# Side-chain swaps in a nanobody against a ChrR-like cupin

The target was a ChrR-like cupin domain-containing protein from an unclassified Paraburkholderia.

Target sequence: MLIKRQTETEWIEAGVPGVQNAILWGTKQGDGGHLTRFEANARAPRHSHVGAWEQIYVVQGHLKLGGIDIRTGDTVYSQGDDEHDAVAIEETIVLVTHHGGTQPGE

Starting nanobody, numbered sequentially along the chain: QVQLVESGGGLVQAGDSLTLSCAASGRTDSINVMGWFRQHPGKEREFVASIASYRGMKYYADSVKGRFTISRDDVKNMVYLQMNSLKPEDTAVYYCAASTGVSLSSRPEKYDYWGQGTQVTVSS

This is the structural model for those sequences.
Amino acid sequence: MLIKRQTETEWIEAGVPGVQNAILWGTKQGDGGHLTRFEANARAPRHSHVGAWEQIYVVQGHLKLGGIDIRTGDTVYSQGDDEHDAVAIEETIVLVTHHGGTQPGE
Amino acid sequence: QVQLVESGGGLVQAGDSLTLSCAASGRTDSINVMGWFRQHPGKEREFVASIASYRGMKYYADSVKGRFTISRDDVKNMVYLQMNSLKPEDTAVYYCAASTGVSLSSRPEKYDYWGQGTQVTVSS
């Protein structure tokens, strides 16, 4: 059992303005979980991978994903070729879990 | 039980490019993050860049963003630092570091294994 305490969270710039990530766990095969924090109005491109599965849980805030409003407590499950921008309507934290498939293409 | 060996350092002129390599050996299956730090004479080690196995996530110090690129080859257990547009201020001993933890970090205490360093000297 691995425990990652909230006080140990280390936010690292994601390379997209206003977006930071904090890795919680992961494997070399690409399975893992991370938190993503968005400043209000920050935009992050969303992509999908063949055979990959991704779950997004909104810890707090309000995210627009492909034009759909996702709020605190909502869950999105995605697989296949869905590609949508994520736009934060306010400061937002999401939990992203990722598993399966091949490594992402750049 | 993990050994890190840097190579590719040397003397170059300002504006030149240089690629550093770090070879990992031993029990490398436990390594989840690799990175580069540097140490100027008489100063503390400072973070340069890191890369995670998880999704290839990368993190750069502000002073090198846009000039340096970190990459890795999991099959060969190698990590690389491509350094472009080198400045005299980049002169330092460059250290490869590795962590069994999954978090990207700019903090040296988060890294479990260290190489012996390779000197990079950038003359004006």

All structures and binding effects described here were computed, and none was measured.

## Y59L and L104V

The binder carrying Y59L and L104V had far lower predicted affinity than the starting design, which remained the baseline. Y59 in CDR2 had rested against target I12, and L104 in CDR3 against target I12 and I23. The variant could not be placed reliably on the target. Shrinking both side chains may have uncovered this hydrophobic patch, although their separate effects were unknown.

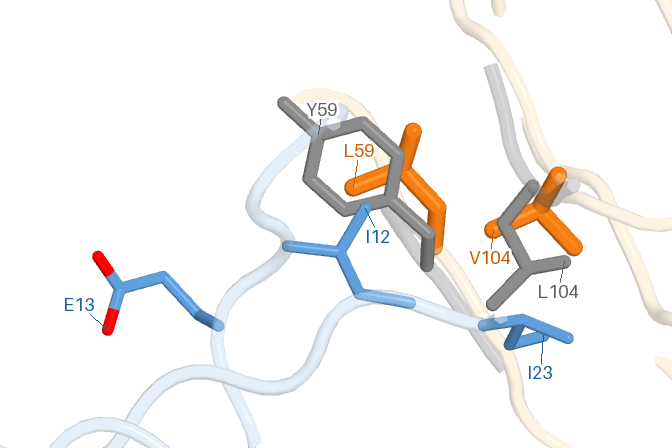
Y59L and L104V near target I12, E13 and I23, with old side chains in gray, new ones in orange and target residues in blue. Here and below, any dashes link polar atoms that lie close in one sampled model; some don't hold up in repeat predictions, and the text doesn't count them.

## Y54T and R55Q

Y54T with R55Q led to a large loss of predicted affinity. In CDR2, Y54 had lain against target I23, G26 and G30 through H34, hydrogen-bonding to H34, while R55 had formed a salt bridge with target E54 and leaned on H98. No dependable binding mode remained. The swaps removed an aromatic ring and a positive charge together, and either loss could have been responsible.

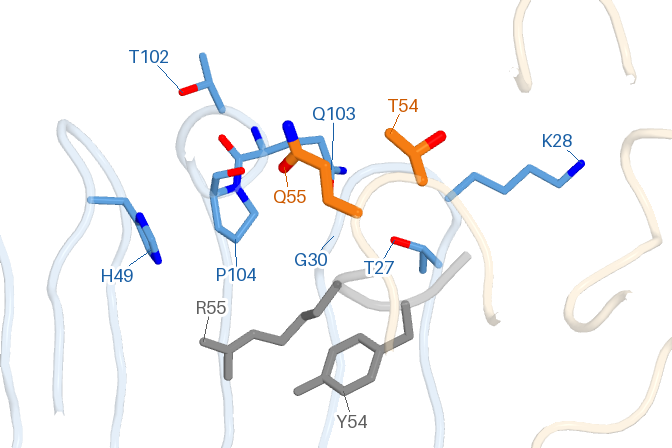
Y54T and R55Q laid onto the earlier design's pose, near target T27, K28, G30 and H49.

## I31D

I31D left predicted binding essentially unaltered. This CDR1 position exchanged a backbone hydrogen bond to target K28 for a salt bridge with the same lysine. The ion pair may only have repaid the cost of desolvating its charges, and the baseline kept I31.

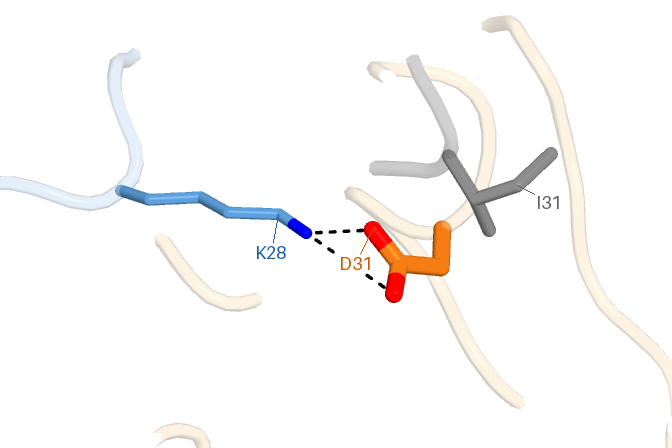
I31D beside target K28.

## M57W and V102F

Introducing M57W and V102F raised predicted binding, and both entered the baseline. In CDR2, W57 retained the methionine's contacts with target N21, I23 and H34, and also reached target G105, hydrogen-bonding to its backbone. In CDR3, F102 extended the valine's footprint on target I23 and W25 to L2, L24 and G26. Binder S103 meanwhile switched its hydrogen bond from target K4 to E10. The larger rings plausibly buried more nonpolar surface, but neither could be credited alone.

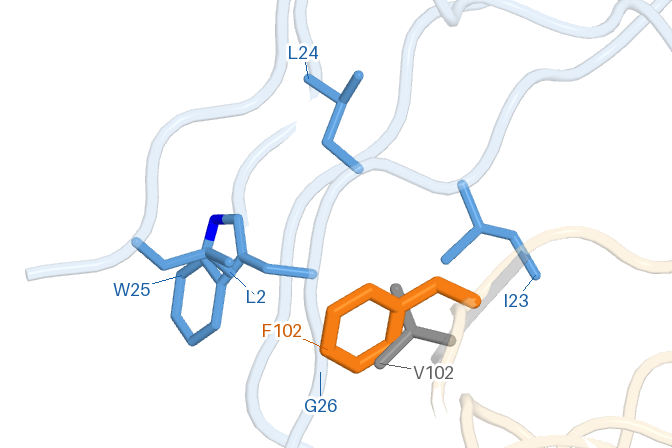
V102F among target L2, I23, L24, W25 and G26.

## Y59W

The Y59W swap compromised predicted affinity and was not retained. Tryptophan lay against target I12 just as tyrosine had, and binder S103 regained its hydrogen bond to target K4. These contacts did not explain the decline, but the larger ring had found no additional partner.

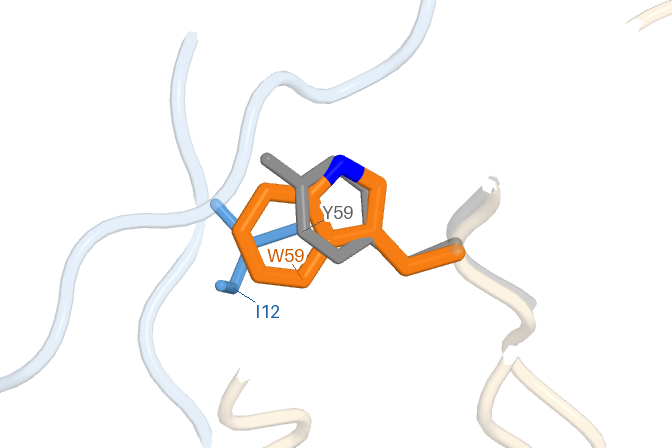
Y59W next to target I12.

## A52Y

Predicted affinity after A52Y was sharply reduced. The CDR2 alanine had only grazed target I23, and with tyrosine the complex could not be modelled convincingly. The position probably had too little room for a ring, which may have displaced the neighbouring binding residues.

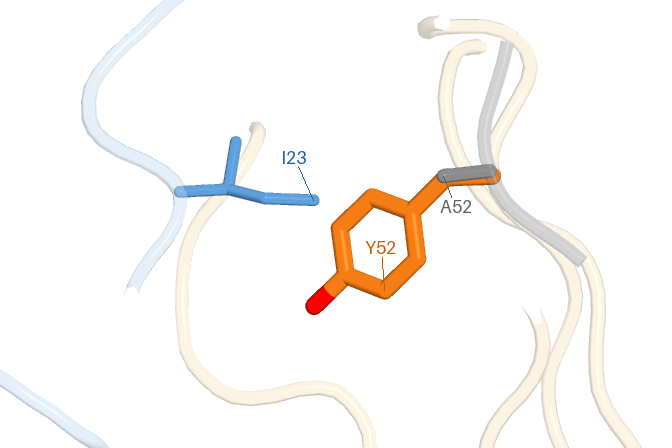
A52Y near target I23.

## Y54K

Relative to the baseline, the Y54K variant showed greatly decreased predicted affinity. The tyrosine had fitted against target I23, G32 and H34 and hydrogen-bonded to H34, whereas lysine gave no credible placement. A flexible, charged chain was presumably a poor substitute for a flat ring on this surface.

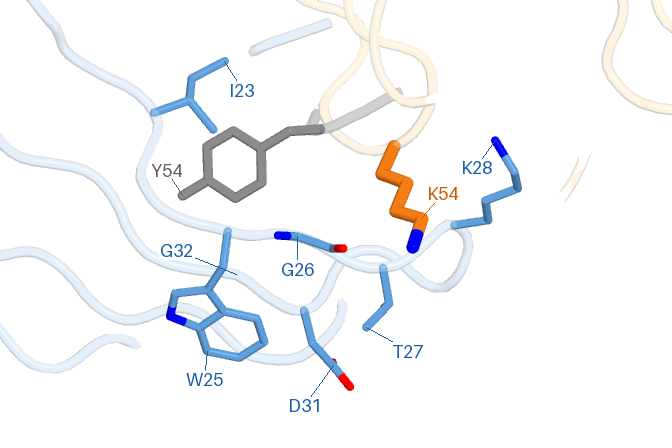
Y54K laid onto the earlier design's pose, near target I23, W25, K28 and G32.

## S103R

S103R brought a steep fall in predicted affinity. The CDR3 serine had hydrogen-bonded to target E10, and although arginine could in principle pair with glutamate, the variant had no well-defined bound position. Its bulk, or repulsion from nearby target K4, may have outweighed that attraction.

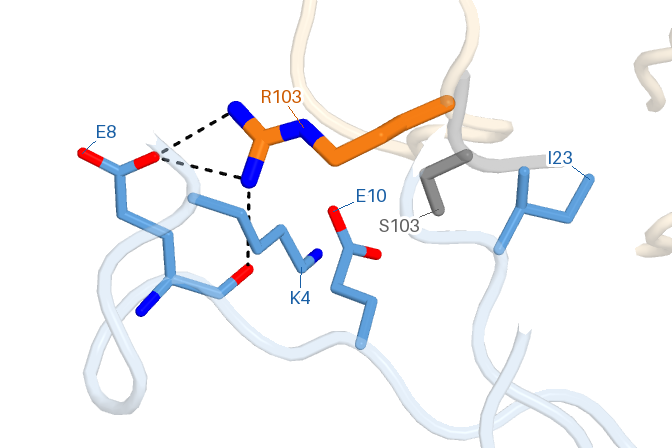
S103R near target K4, E8, E10 and I23.

## Y54N

Y54N produced much weaker predicted binding. No reliable complex replaced the one in which tyrosine had engaged target I23, G32 and H34. Asparagine can form hydrogen bonds and is uncharged, so the result suggested that the site also required the reach and surface of the ring.

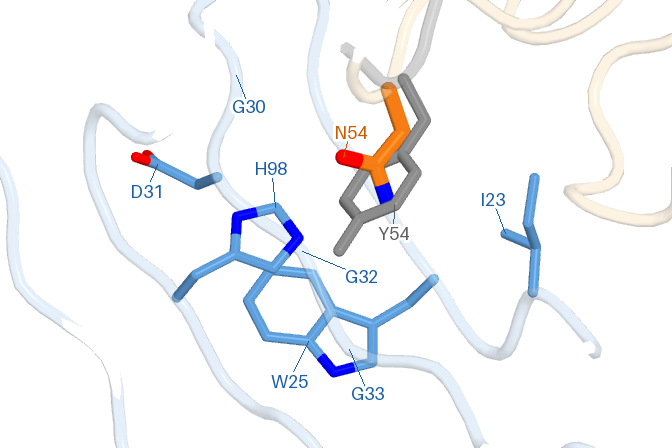
Y54N near target I23, W25, G32, G33 and H98.

## S53W

Introducing S53W strengthened predicted binding, and the swap joined the baseline. The CDR2 serine had hydrogen-bonded to target K28; tryptophan instead packed against that lysine, whose long aliphatic stem and terminal charge both suit an aromatic face. Binder Y54 also gained packing and a hydrogen bond with target H98, so part of the benefit may have been indirect.

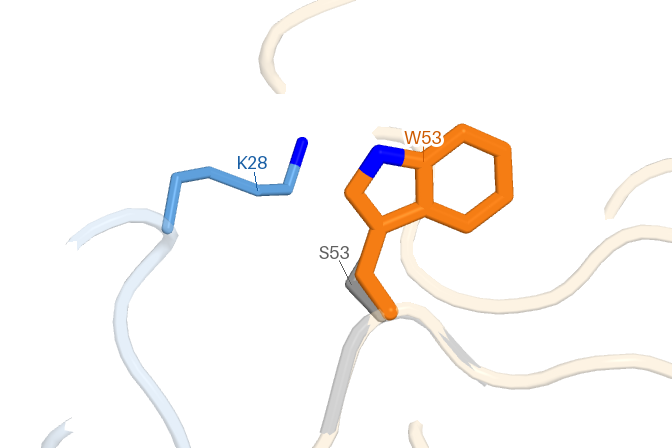
S53W beside target K28.

## Y54R

The Y54R swap severely compromised predicted affinity. In this baseline the tyrosine contacted target I23, W25, G32, G33, H34 and H98, with hydrogen bonds to both histidines. Arginine yielded no trustworthy pose despite its length and planar end group. Together with the other replacements here, this pointed to a need for a rigid, neutral ring with a polar tip.

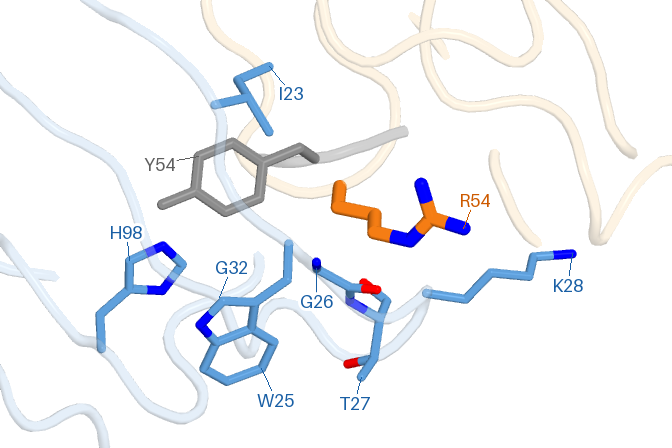
Y54R near target I23, W25, K28, G32 and H98.

## G56E

Predicted affinity after G56E was about unchanged, and the baseline kept glycine. This CDR2 position had brushed target E106, and the glutamate merely brushed target G105. It appeared too peripheral for the added charge to matter.

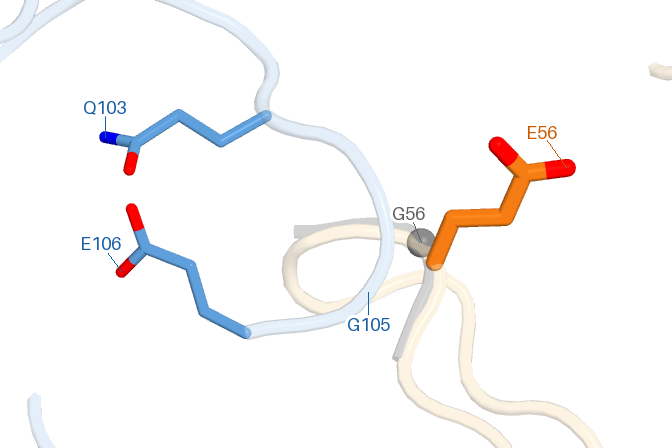
G56E near target Q103, G105 and E106.

## N32S and Y59H

The variant with N32S and Y59H had lower predicted affinity than the baseline and was set aside. In CDR1, the slight contact of N32 with target K28 gave way to no lasting contact, while H59 still rested on target I12. Binder Y54 lost its packing on target G33, and binder S103 gained a hydrogen bond to target K4. The smaller, more polar histidine may have covered I12 less well, but N32S could also have contributed.

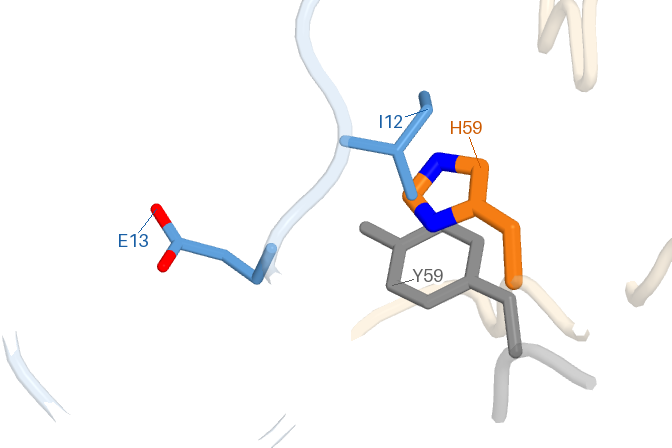
Y59H near target I12 and E13.

## Y59S

Y59S led to a loss of predicted affinity. Serine scarcely reached target I12, and other contacts disappeared: binder Y54 with target G33, the salt bridge from binder R55 to target E54, and the hydrogen bond from binder S103 to target E10. S103 again bonded to target K4. Since both larger and smaller replacements had fared worse, tyrosine seemed to offer the fit that best supported the surrounding interface.

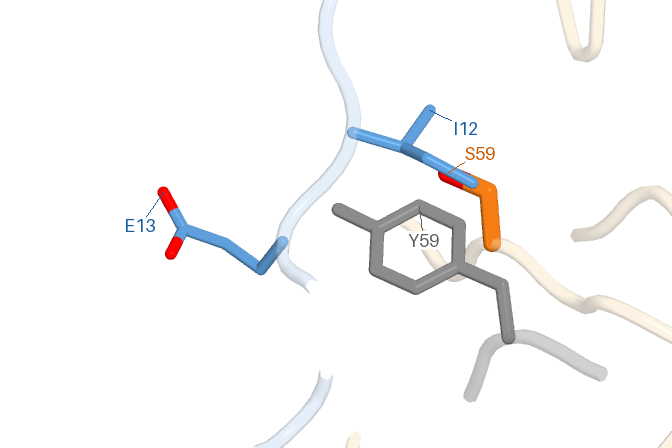
Y59S near target I12 and E13.

## S106P

S106P produced tighter predicted binding and was carried forward. The CDR3 serine had made no persistent contact with the target, and proline only skimmed target E10 and I12. So light a contact hardly explained the gain. Proline restricts the backbone and may have steadied the adjacent binder residues S103 to S105.

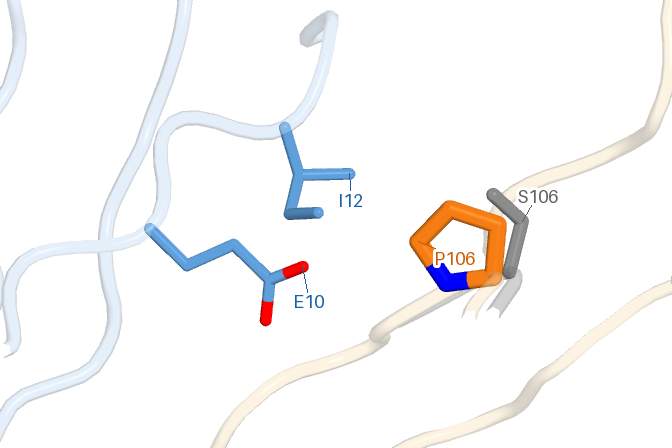
S106P near target E10 and I12.

## D29Q

Introducing D29Q left predicted binding roughly intact, and the baseline kept aspartate. The CDR1 residue had made only glancing contact with target K28, and glutamine had no stable partner on the target. The negative charge apparently contributed little.

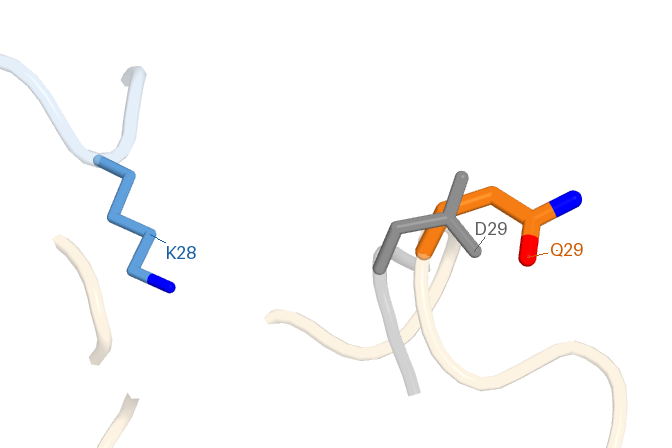
D29Q near target K28.

## The resulting design

The best design combined S53W, M57W, V102F and S106P. Its interface was modelled with confidence, and its predicted binding was far better than that of the starting nanobody.

Final sequence: QVQLVESGGGLVQAGDSLTLSCAASGRTDSINVMGWFRQHPGKEREFVASIAWYRGWKYYADSVKGRFTISRDDVKNMVYLQMNSLKPEDTAVYYCAASTGFSLSPRPEKYDYWGQGTQVTVSS

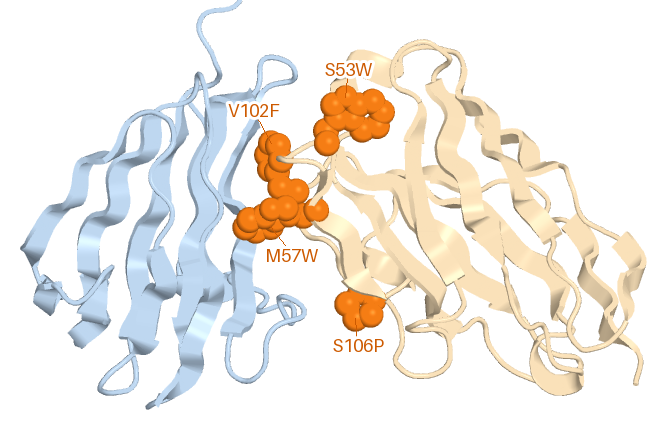
The whole final complex, with the target in pale blue, the binder in pale orange and side chains that differ from the start as orange spheres.

## What the target asks of a binder

The predictions favored aromatic and hydrophobic cover around target I23. Central to this was binder Y54, which packed on target I23, G32 and G33 and hydrogen-bonded to target H34 and H98. Large rings were favored at binder 53, against target K28, and as a pair at binder 57 and 102, facing target N21, I23 and H34 and target I23 to G26, respectively. Target I12 was best served by tyrosine at binder 59, with binder L104 bridging I12 and I23 and proline favored nearby at binder 106.

Polar contacts bordered this core. Binder R55 paired with target E54, while target E10 received hydrogen bonds from binder S103 and S105 and a salt bridge from binder R107. The individual contributions of R55, L104, S105 and R107 were not isolated.

The predictions argued against nonaromatic replacements for binder Y54, any of the tested changes to Y59, a bulky ring at 52 and arginine at 103. Altering charge at binder 29, 31 or 56 offered no computed advantage, even where it created a salt bridge.